Fitting a minibinder to a loop on an N-acetyltransferase domain

How does a small protein grip a site made largely of loop? Exposed backbone groups need hydrogen-bond partners, proline rings offer only small nonpolar surfaces, and charged side chains are already well served by water. That was the problem posed by our target, an N-acetyltransferase domain-containing protein.

The target sequence was: MMNHAHIDIRPATVHDVDALQQLSIDTFTETFGHLYRPEDLAEFLTNYSTEALTKLLTSPHHHTWLAWDGGTAIGYVLMGPCGLPHPDVAEGDGEIKRLYLRGDYQNSGTGSTLMRLGVDWLDEHCRTVWLGVWSRNFAAQRFYRRFGFDKAGEYRFKVGEHYDHEFIFRKG

The starting minibinder, 83 residues long, was: MTEEQKEKGKELAKKILERDKDLEIPEEDPIQLDKKGNIHVFFKKKNDFDGFYRAVIKLDGKYEYASSLEPEELKEIIEELNS

The two are predicted to dock like this:
Amino acid sequence: MMNHAHIDIRPATVHDVDALQQLSIDTFTETFGHLYRPEDLAEFLTNYSTEALTKLLTSPHHHTWLAWDGGTAIGYVLMGPCGLPHPDVAEGDGEIKRLYLRGDYQNSGTGSTLMRLGVDWLDEHCRTVWLGVWSRNFAAQRFYRRFGFDKAGEYRFKVGEHYDHEFIFRKG
Amino acid sequence: MTEEQKEKGKELAKKILERDKDLEIPEEDPIQLDKKGNIHVFFKKKNDFDGFYRAVIKLDGKYEYASSLEPEELKEIIEELNS
Repeated sequence: MMNHAHIDIRPATVHDVDALQQLSIDTFTETFGHLYRPEDLAEFLTNYSTEALTKLLTSPHHHTWLAWDGGTAIGYVLMGPCGLPHPDVAEGDGEIKRLYLRGDYQNSGTGSTLMRLGVDWLDEHCRTVWLGVWSRNFAAQRFYRRFGFDKAGEYRFKVGEHYDHEFIFRKG
Repeated sequence: MTEEQKEKGKELAKKILERDKDLEIPEEDPIQLDKKGNIHVFFKKKNDFDGFYRAVIKLDGKYEYASSLEPEELKEIIEELNS
């Protein structure tokens, strides 16, 4: 069993685009792939094109911390402008837009480190800090509350033939 | 929210969608009130999963771009609708 104490976390740059692409596809598919028809999954994954990721990595309004186990990218956190549908969201607000780890690393403390780095970056660059979390993901909600977030709203989204809720959490 | 407020939101949405074919109305809760009574109209961009764009109808009837996201086209459309 590999010792996760050797995890290196650093800012992602455009030189990391291929690694970030593969990591994004793998972690999204691992987490959500079973909820989509194959054609819908394929369509969604086009959002992880190298062109799209290069735009994020060169954007002055976005930042990505990328976690490495040796030469292998194993997790990331993406911060950017808040896109959540809450009427209190304003210009200059930020969001933890993605926080993903490969399954083998979810017990390593790496998630907490990535989250602290993401929140610290947003606190420095943005007004209010927001995130979305599935209403039924109780573990993630407890995790986010440890970082000062709490529920400020919600919106519905479709999962297959049913609607569910995304909670909108706000730090503060 | 009153039926008049909903209709104002729908009218703004129609005007914006006529001018920007890359936008669409989200399935749920696309028109919301804030605590001051302003009407918020939400949009998604087709083939884009980065979040929601927003236009606001102020109490004085003027429109405002209020999204944290940076779509210059929606901002320009809102400026035109105010003139």

Every structure and binding outcome here came from prediction, and none was measured. At each step, a script made mutations in the incumbent, the best binder so far.

The first step put proline in place of Ser68, and the design was predicted to bind far worse. The binder's loop serine had hydrogen-bonded to the backbone of target Cys82 and Asp93. Proline cannot donate a hydrogen bond, which may have mattered in this setting, but the variant had no reliable pose to inspect.

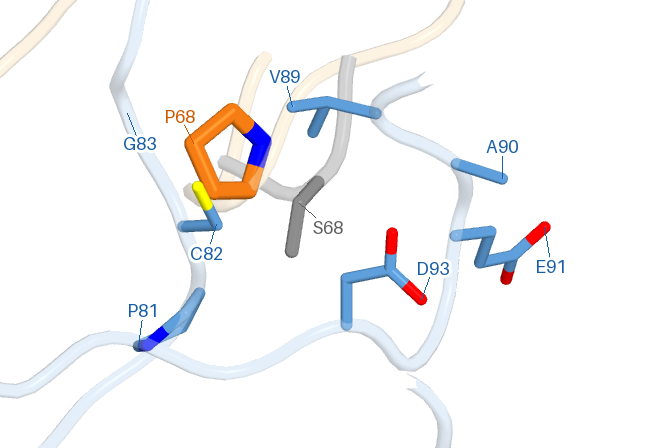
Proline (orange) in place of Ser68 (gray), overlaid on the earlier pose, with target residues including Cys82 and Asp93 in blue. Only one of the repeated predictions is pictured each time, with dashes for its possible hydrogen bonds; the text follows the consensus of the predictions, so the two can differ.

The second step combined tryptophan in place of Asp34, tyrosine in place of both His40 and Asp48, and leucine in place of Arg54. Predicted binding was far worse, and the complex could not be modelled with confidence. Leucine could not supply Arg54's hydrogen bond to the backbone of target Val89, though any of the new aromatic rings might also have interfered.

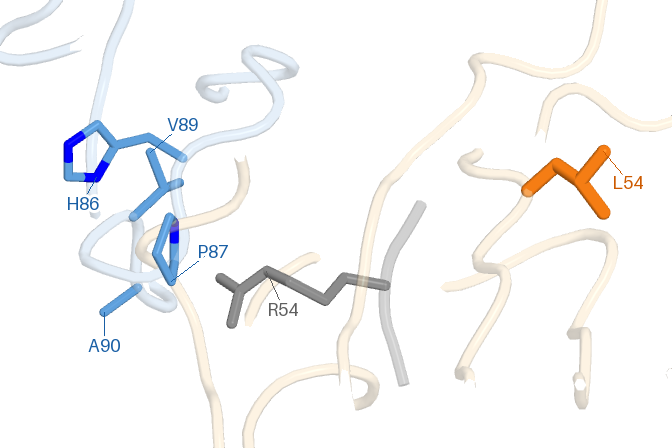
Leucine in place of Arg54, overlaid on the earlier pose near target Pro87 and Val89.

Next came methionine in place of Asp34, proline in place of Asp50, leucine in place of Gly51 and tryptophan in place of Ser68. This design was expected to bind much worse, and its position was uncertain. Asp50's backbone had hydrogen-bonded to target Lys97, and adding proline while removing the neighboring glycine may have distorted that binder loop.

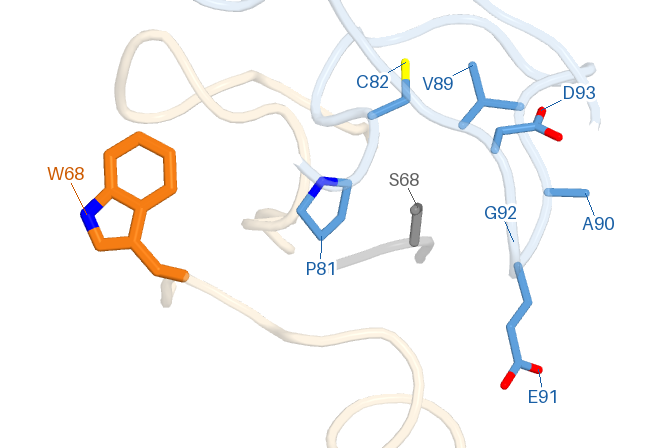
Tryptophan in place of Ser68, overlaid on the earlier pose near target Cys82, Val89 and Asp93.

With aspartate in place of Glu28, the design was predicted to bind about as well as the incumbent. The shorter side chain kept its charge and still lay against target Arg156 and Tyr163, so the extra length seemed dispensable. The mutation was not kept.

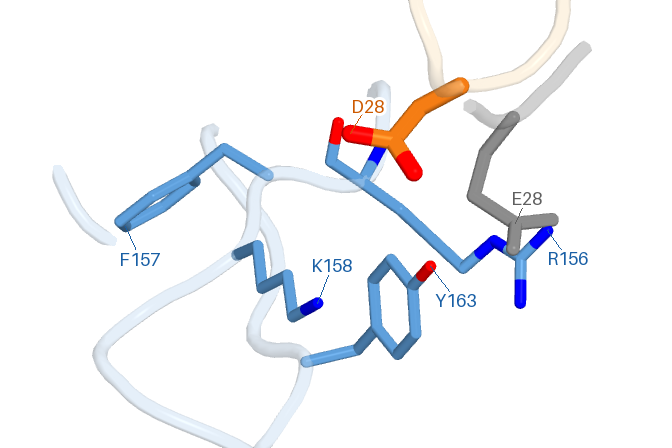
Aspartate in place of Glu28, beside target Arg156 and Tyr163.

The fifth step put methionine in place of Glu28, leucine in place of Gln32, threonine in place of Phe49 and tyrosine in place of Arg54. Binding was predicted to be worse. Gone were the ring that had rested on target Phe44 and Asn47 and the arginine that had reached target Val89, but without a trustworthy pose the cause remained open.

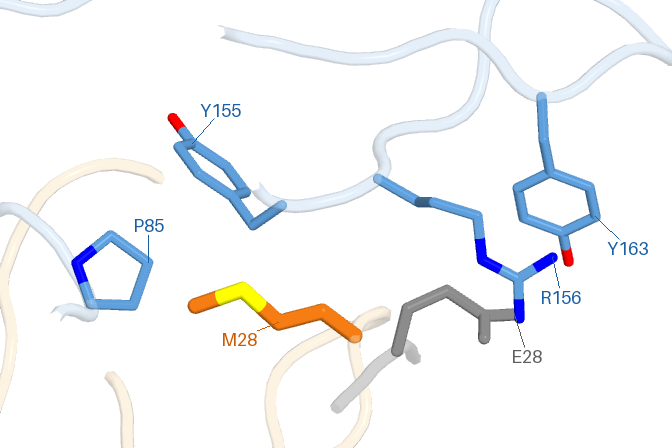
Methionine in place of Glu28, overlaid on the earlier pose near target Arg156 and Tyr163.

The sixth step brought leucine in place of Pro30, aspartate in place of Lys36, asparagine in place of His40 and proline in place of Ser68. This design was predicted to bind better and became the incumbent. Leu30 settled against target Pro85, whereas Pro30 had made no lasting contact. Asn40 only grazed target Pro87, and Pro68 gave up the serine's hydrogen bonds. Elsewhere, binder Glu27 gained a salt bridge to target Arg156 as binder Glu28 lost its packing there, and binder Asp50 gained a hydrogen bond to target His62.

The same proline had been very costly alone, so its effect apparently depended on its companions, or was outweighed by them.

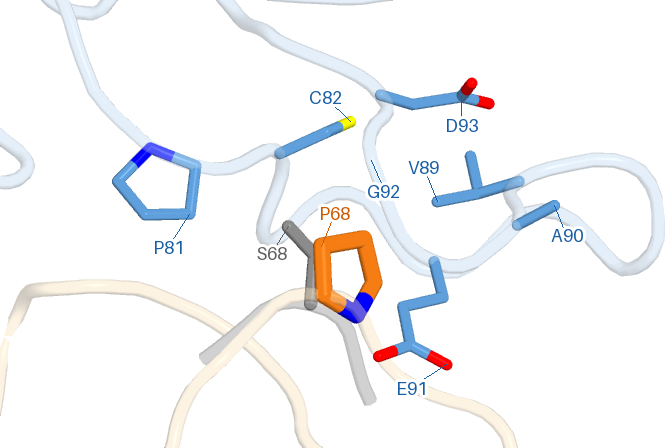
Proline in place of Ser68, near target Pro81, Cys82 and Asp93.

Then came tyrosine in place of Glu27, serine in place of Asp50, valine in place of Phe52 and methionine in place of Leu69. The prediction was for far worse binding. Tyr27 lay along target Tyr155, Arg156 and Phe157, but the salt bridges to target Arg156 and Lys97 disappeared. Val52 no longer reached target Tyr155, and Met69 lost hold of target Pro81. The new packing seemingly could not repay such widespread losses.

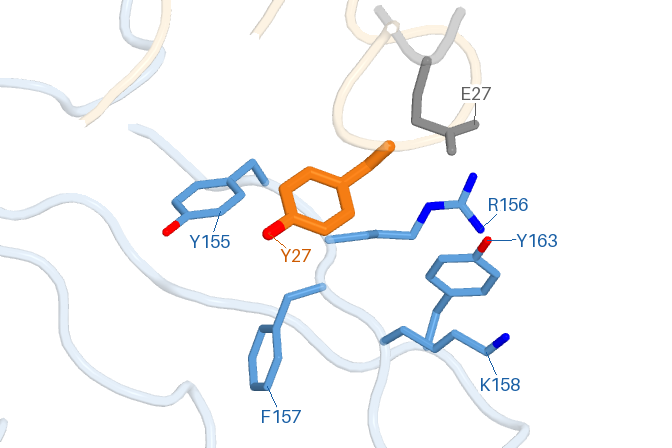
Tyrosine in place of Glu27, beside target Tyr155, Arg156, Phe157 and Tyr163.

Valine in place of Leu30, on its own, was predicted to bind worse. The shorter side chain lost steady contact with target Pro85, and binder Asp50 lost its hydrogen bond to target His62. Being nonpolar was apparently insufficient at this position without the length to reach the proline ring.

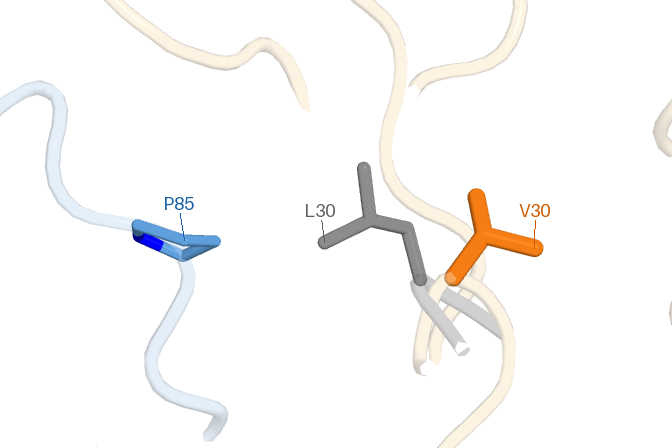
Valine in place of Leu30, with target Pro85.

The ninth step put alanine in place of Gln32, valine in place of Phe42, isoleucine in place of Phe49 and aspartate in place of Leu69. Computed binding was far worse, and no dependable arrangement emerged. Phe42, on the binder's second strand, had covered target Pro85 and His86, while Leu69 had covered target Pro81. Removing so much nonpolar surface was a plausible cause.

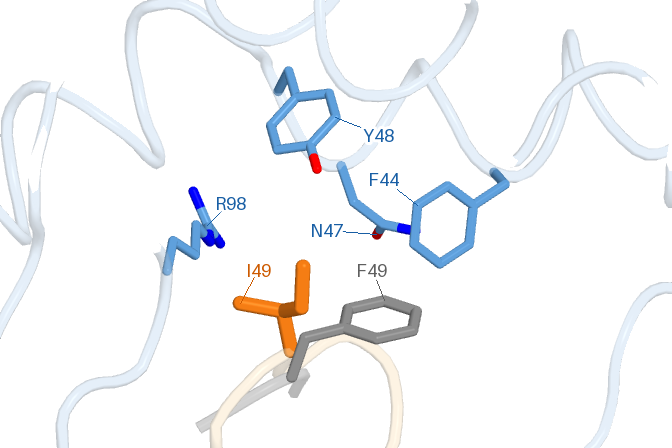
Isoleucine in place of Phe49, overlaid on the earlier pose near target Phe44 and Asn47.

With aspartate in place of Glu72, the design was predicted to bind better, and it became the incumbent. This position, in the binder's second helix, had no persistent contact with the target before or after, so the contacts did not explain the gain.

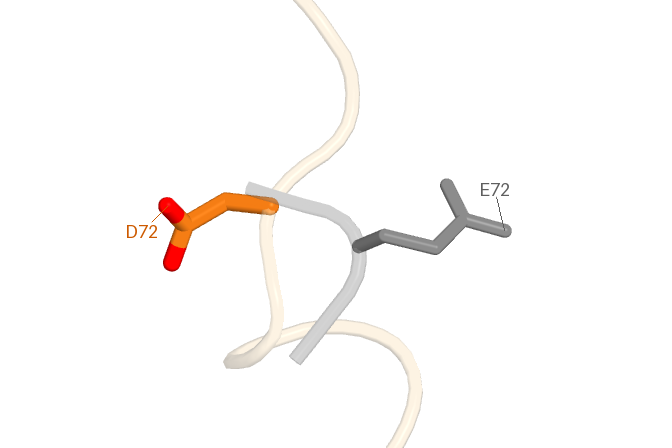
Aspartate in place of Glu72, with the old binder overlaid on the new pose and no target residue close enough to draw.

The eleventh step combined valine in place of Leu17, serine in place of Asp20, aspartate in place of Lys45 and histidine in place of Pro71. Predicted binding was better, and all four were carried forward. Position 17 lay in the first helix and the others in loops, none steadily touching the target. Binder Asp50 gained packing against target Lys97, and binder Pro68 gained it with target Cys82 while losing it with target Glu91. The benefit may have been indirect, and no single mutation could claim it.

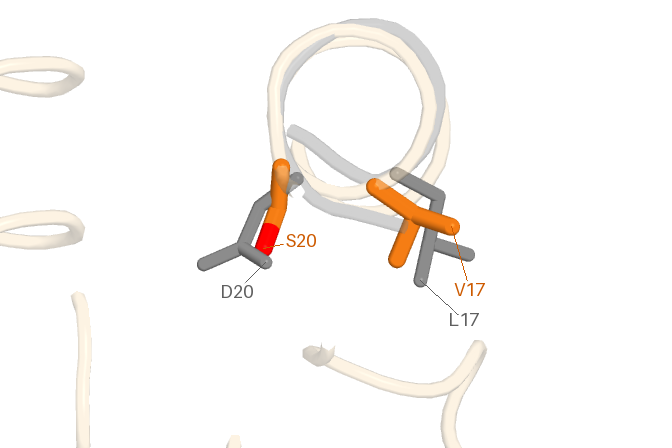
Valine in place of Leu17 and serine in place of Asp20, with no target residue near enough to show.

Next were glutamate in place of Asp29, alanine in place of Asn40, and isoleucine in place of both Phe49 and Leu69. The design was expected to bind far worse. Glu29 added a salt bridge to target Arg156, and both isoleucines maintained packing. However, binder Asp50, though unchanged, lost its hydrogen bond to target His62 and its salt bridge and packing with target Lys97. That disturbance may have outweighed the gains.

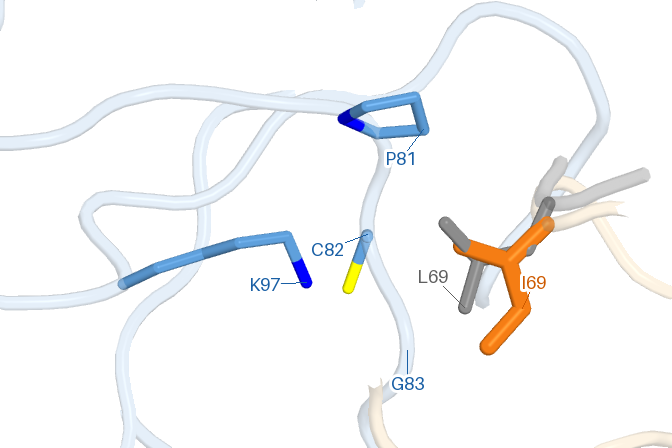
Isoleucine in place of Leu69, near target Pro81, Gly83 and Lys97.

The thirteenth step put glutamate in place of Lys35, proline in place of Phe49, glutamate in place of Asp50 and aspartate in place of Leu69. Modelled binding was much worse. Lys35 had formed a salt bridge with target Asp88, where Glu35 now set two negative charges together. Glu50 paired with target Arg98, abandoning target His62 and Lys97, and Asp69 scarcely met target Pro81. Each could have contributed.

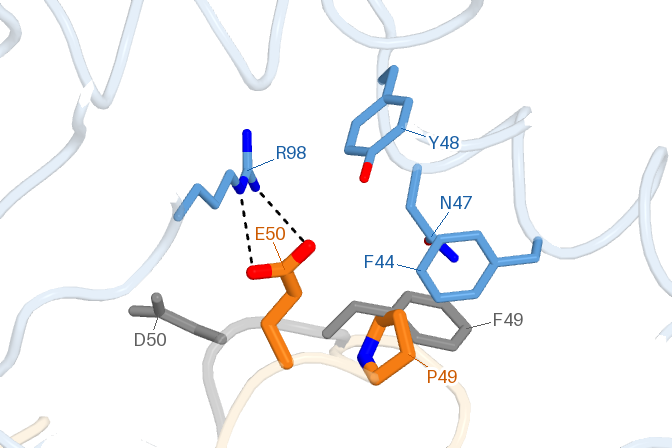
Glutamate in place of Asp50 and proline in place of Phe49, near target Phe44, Asn47 and Arg98, with the old binder overlaid on the new pose.

Serine in place of Phe52 gave a design predicted to bind worse. This loop position kept its backbone-to-backbone hydrogen bond with target Gly83, and serine even added another bond to that residue. The ring's packing against target Pro85 and Tyr155 was lost, however, suggesting that it was worth more than the extra polar contact.

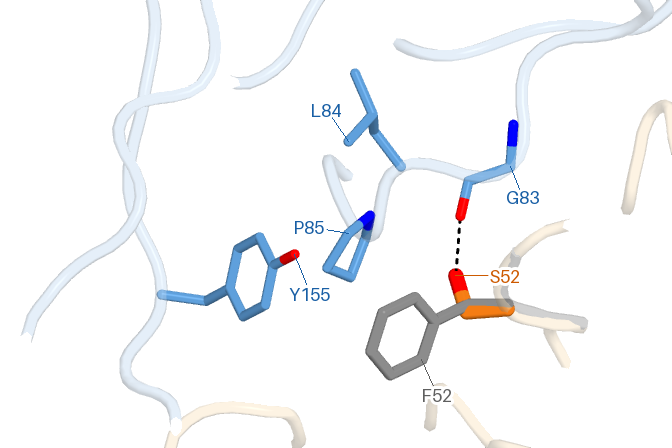
Serine in place of Phe52, beside target Gly83, Pro85 and Tyr155.

Then came methionine in place of Leu30, glutamine in place of Asn40, tyrosine in place of Phe52 and glycine in place of Leu69. Binding was computed to be worse. Met30 and Tyr52 preserved their predecessors' contacts, and Gln40 leaned on target Pro87. The clearest loss was at Gly69, which had no side chain to cover target Pro81 and Gly83, although this step did not isolate it.

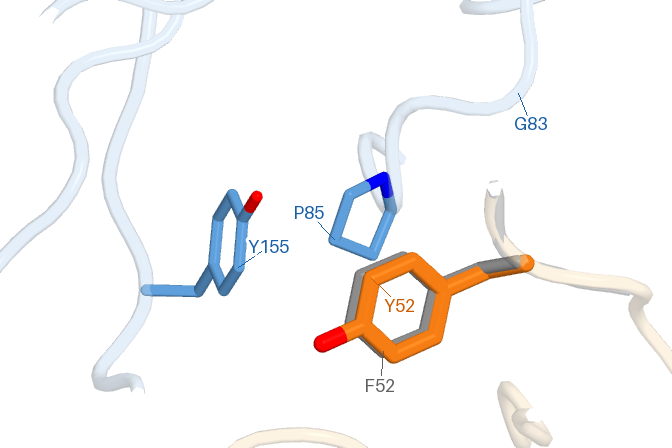
Tyrosine in place of Phe52, beside target Gly83, Pro85 and Tyr155.

Aspartate in place of Phe49 left predicted binding about the same, and the incumbent stayed. The aspartate still touched target Asn47, also met target Phe44, and formed a salt bridge with target Arg98. An aromatic ring thus seemed optional here, perhaps because the charge pair compensated for it.

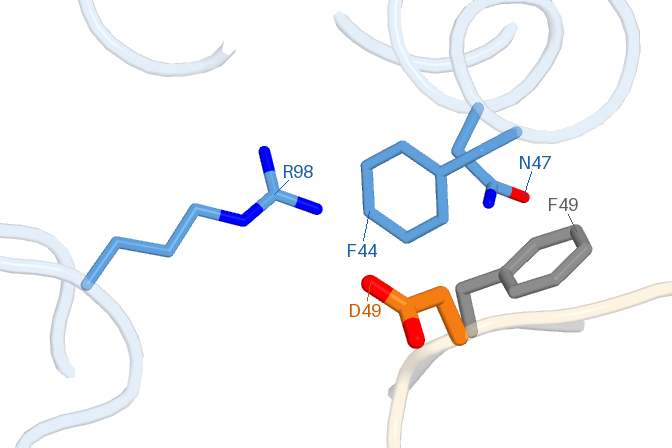
Aspartate in place of Phe49, near target Phe44, Asn47 and Arg98.

With tyrosine in place of Leu69, the design was predicted to bind worse. Tyrosine kept the packing and added hydrogen bonds to target Lys97 and the backbone of target Pro81. But binder Asp50 traded its bond to target His62 and its salt bridge to target Lys97 for a pairing with target Arg98, and binder Pro68 slipped off target Cys82. The larger side chain may have displaced better interactions than it made.

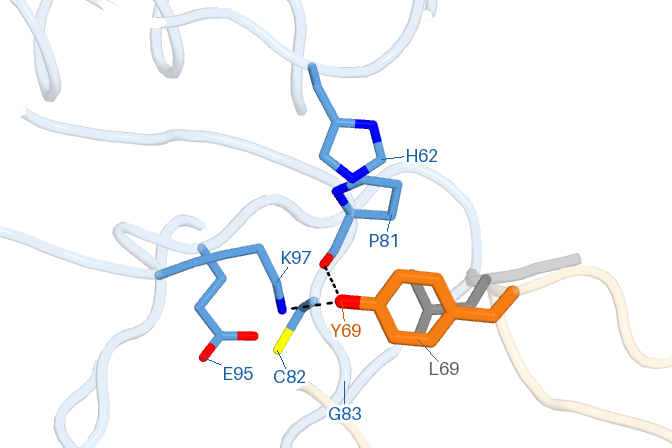
Tyrosine in place of Leu69, near target His62, Pro81 and Lys97.

Another step combined glutamate in place of Asp29, proline in place of Phe49, asparagine in place of Arg54 and lysine in place of Leu69. Predicted binding was worse. Although Glu29 gained a salt bridge to target Arg156, Asn54 lost the arginine's hydrogen bonds to the backbone of target Pro87 and Val89. Lys69 brought a like charge near target Lys97, and binder Asp50 again switched to target Arg98. Any of these three changes might have hurt.

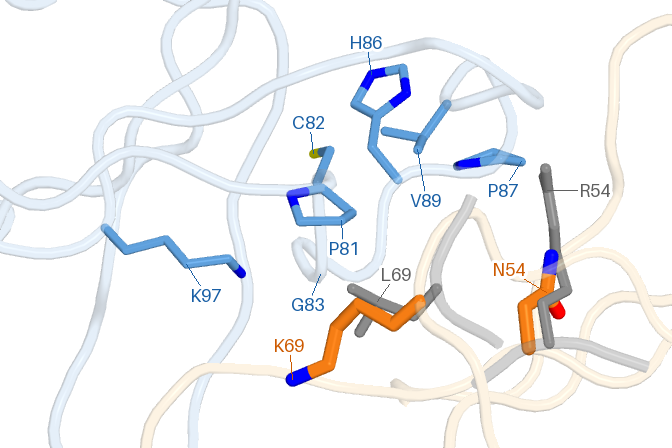
Lysine in place of Leu69 and asparagine in place of Arg54, near target Pro81, Pro87, Val89 and Lys97.

The best design overall was therefore the incumbent from the eleventh step, predicted to bind far better than the start, with a confidently modelled interface. It carried Leu30, Asp36, Asn40 and Pro68 from the sixth step, Asp72 from the tenth, and Val17, Ser20, Asp45 and His71 from the eleventh.

Its sequence was: MTEEQKEKGKELAKKIVERSKDLEIPEEDLIQLDKDGNINVFFKDKNDFDGFYRAVIKLDGKYEYASPLEHDELKEIIEELNS

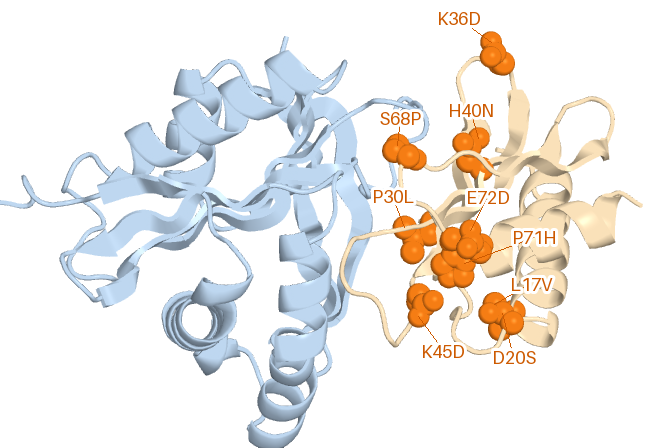
The whole final complex, with the target pale blue, the binder pale orange and side chains that differ from the start as orange spheres.

So what did this target want? The predictions favored nonpolar cover for its loop prolines: binder Leu30 and Phe52 against target Pro85 and Tyr155, binder Phe42 against target Pro85 and His86, and binder Leu69 against target Pro81 and Gly83. Single mutations supported leucine over valine at 30, phenylalanine over serine at 52, and leucine over tyrosine at 69. Binder Pro68 rested on target Cys82 and Val89, but was favored only as part of a combination.

Around that packing, the predictions favored well-placed polar partners. The binder's backbone at 52 paired with target Gly83, while binder Asp29, Gln32 and Arg54 also bonded to the target's backbone. Binder Lys35 offered a positive charge to target Asp88, and a short acid, binder Asp50, linked target His62 and Lys97, although these roles were never tested singly. Binder positions 28 and 49 each tolerated aspartate.

The predictions argued against shrinking the side chains over the prolines, setting like charges beside target Asp88 or Lys97, and buying a new contact at the price of drawing binder Asp50 away from its partners.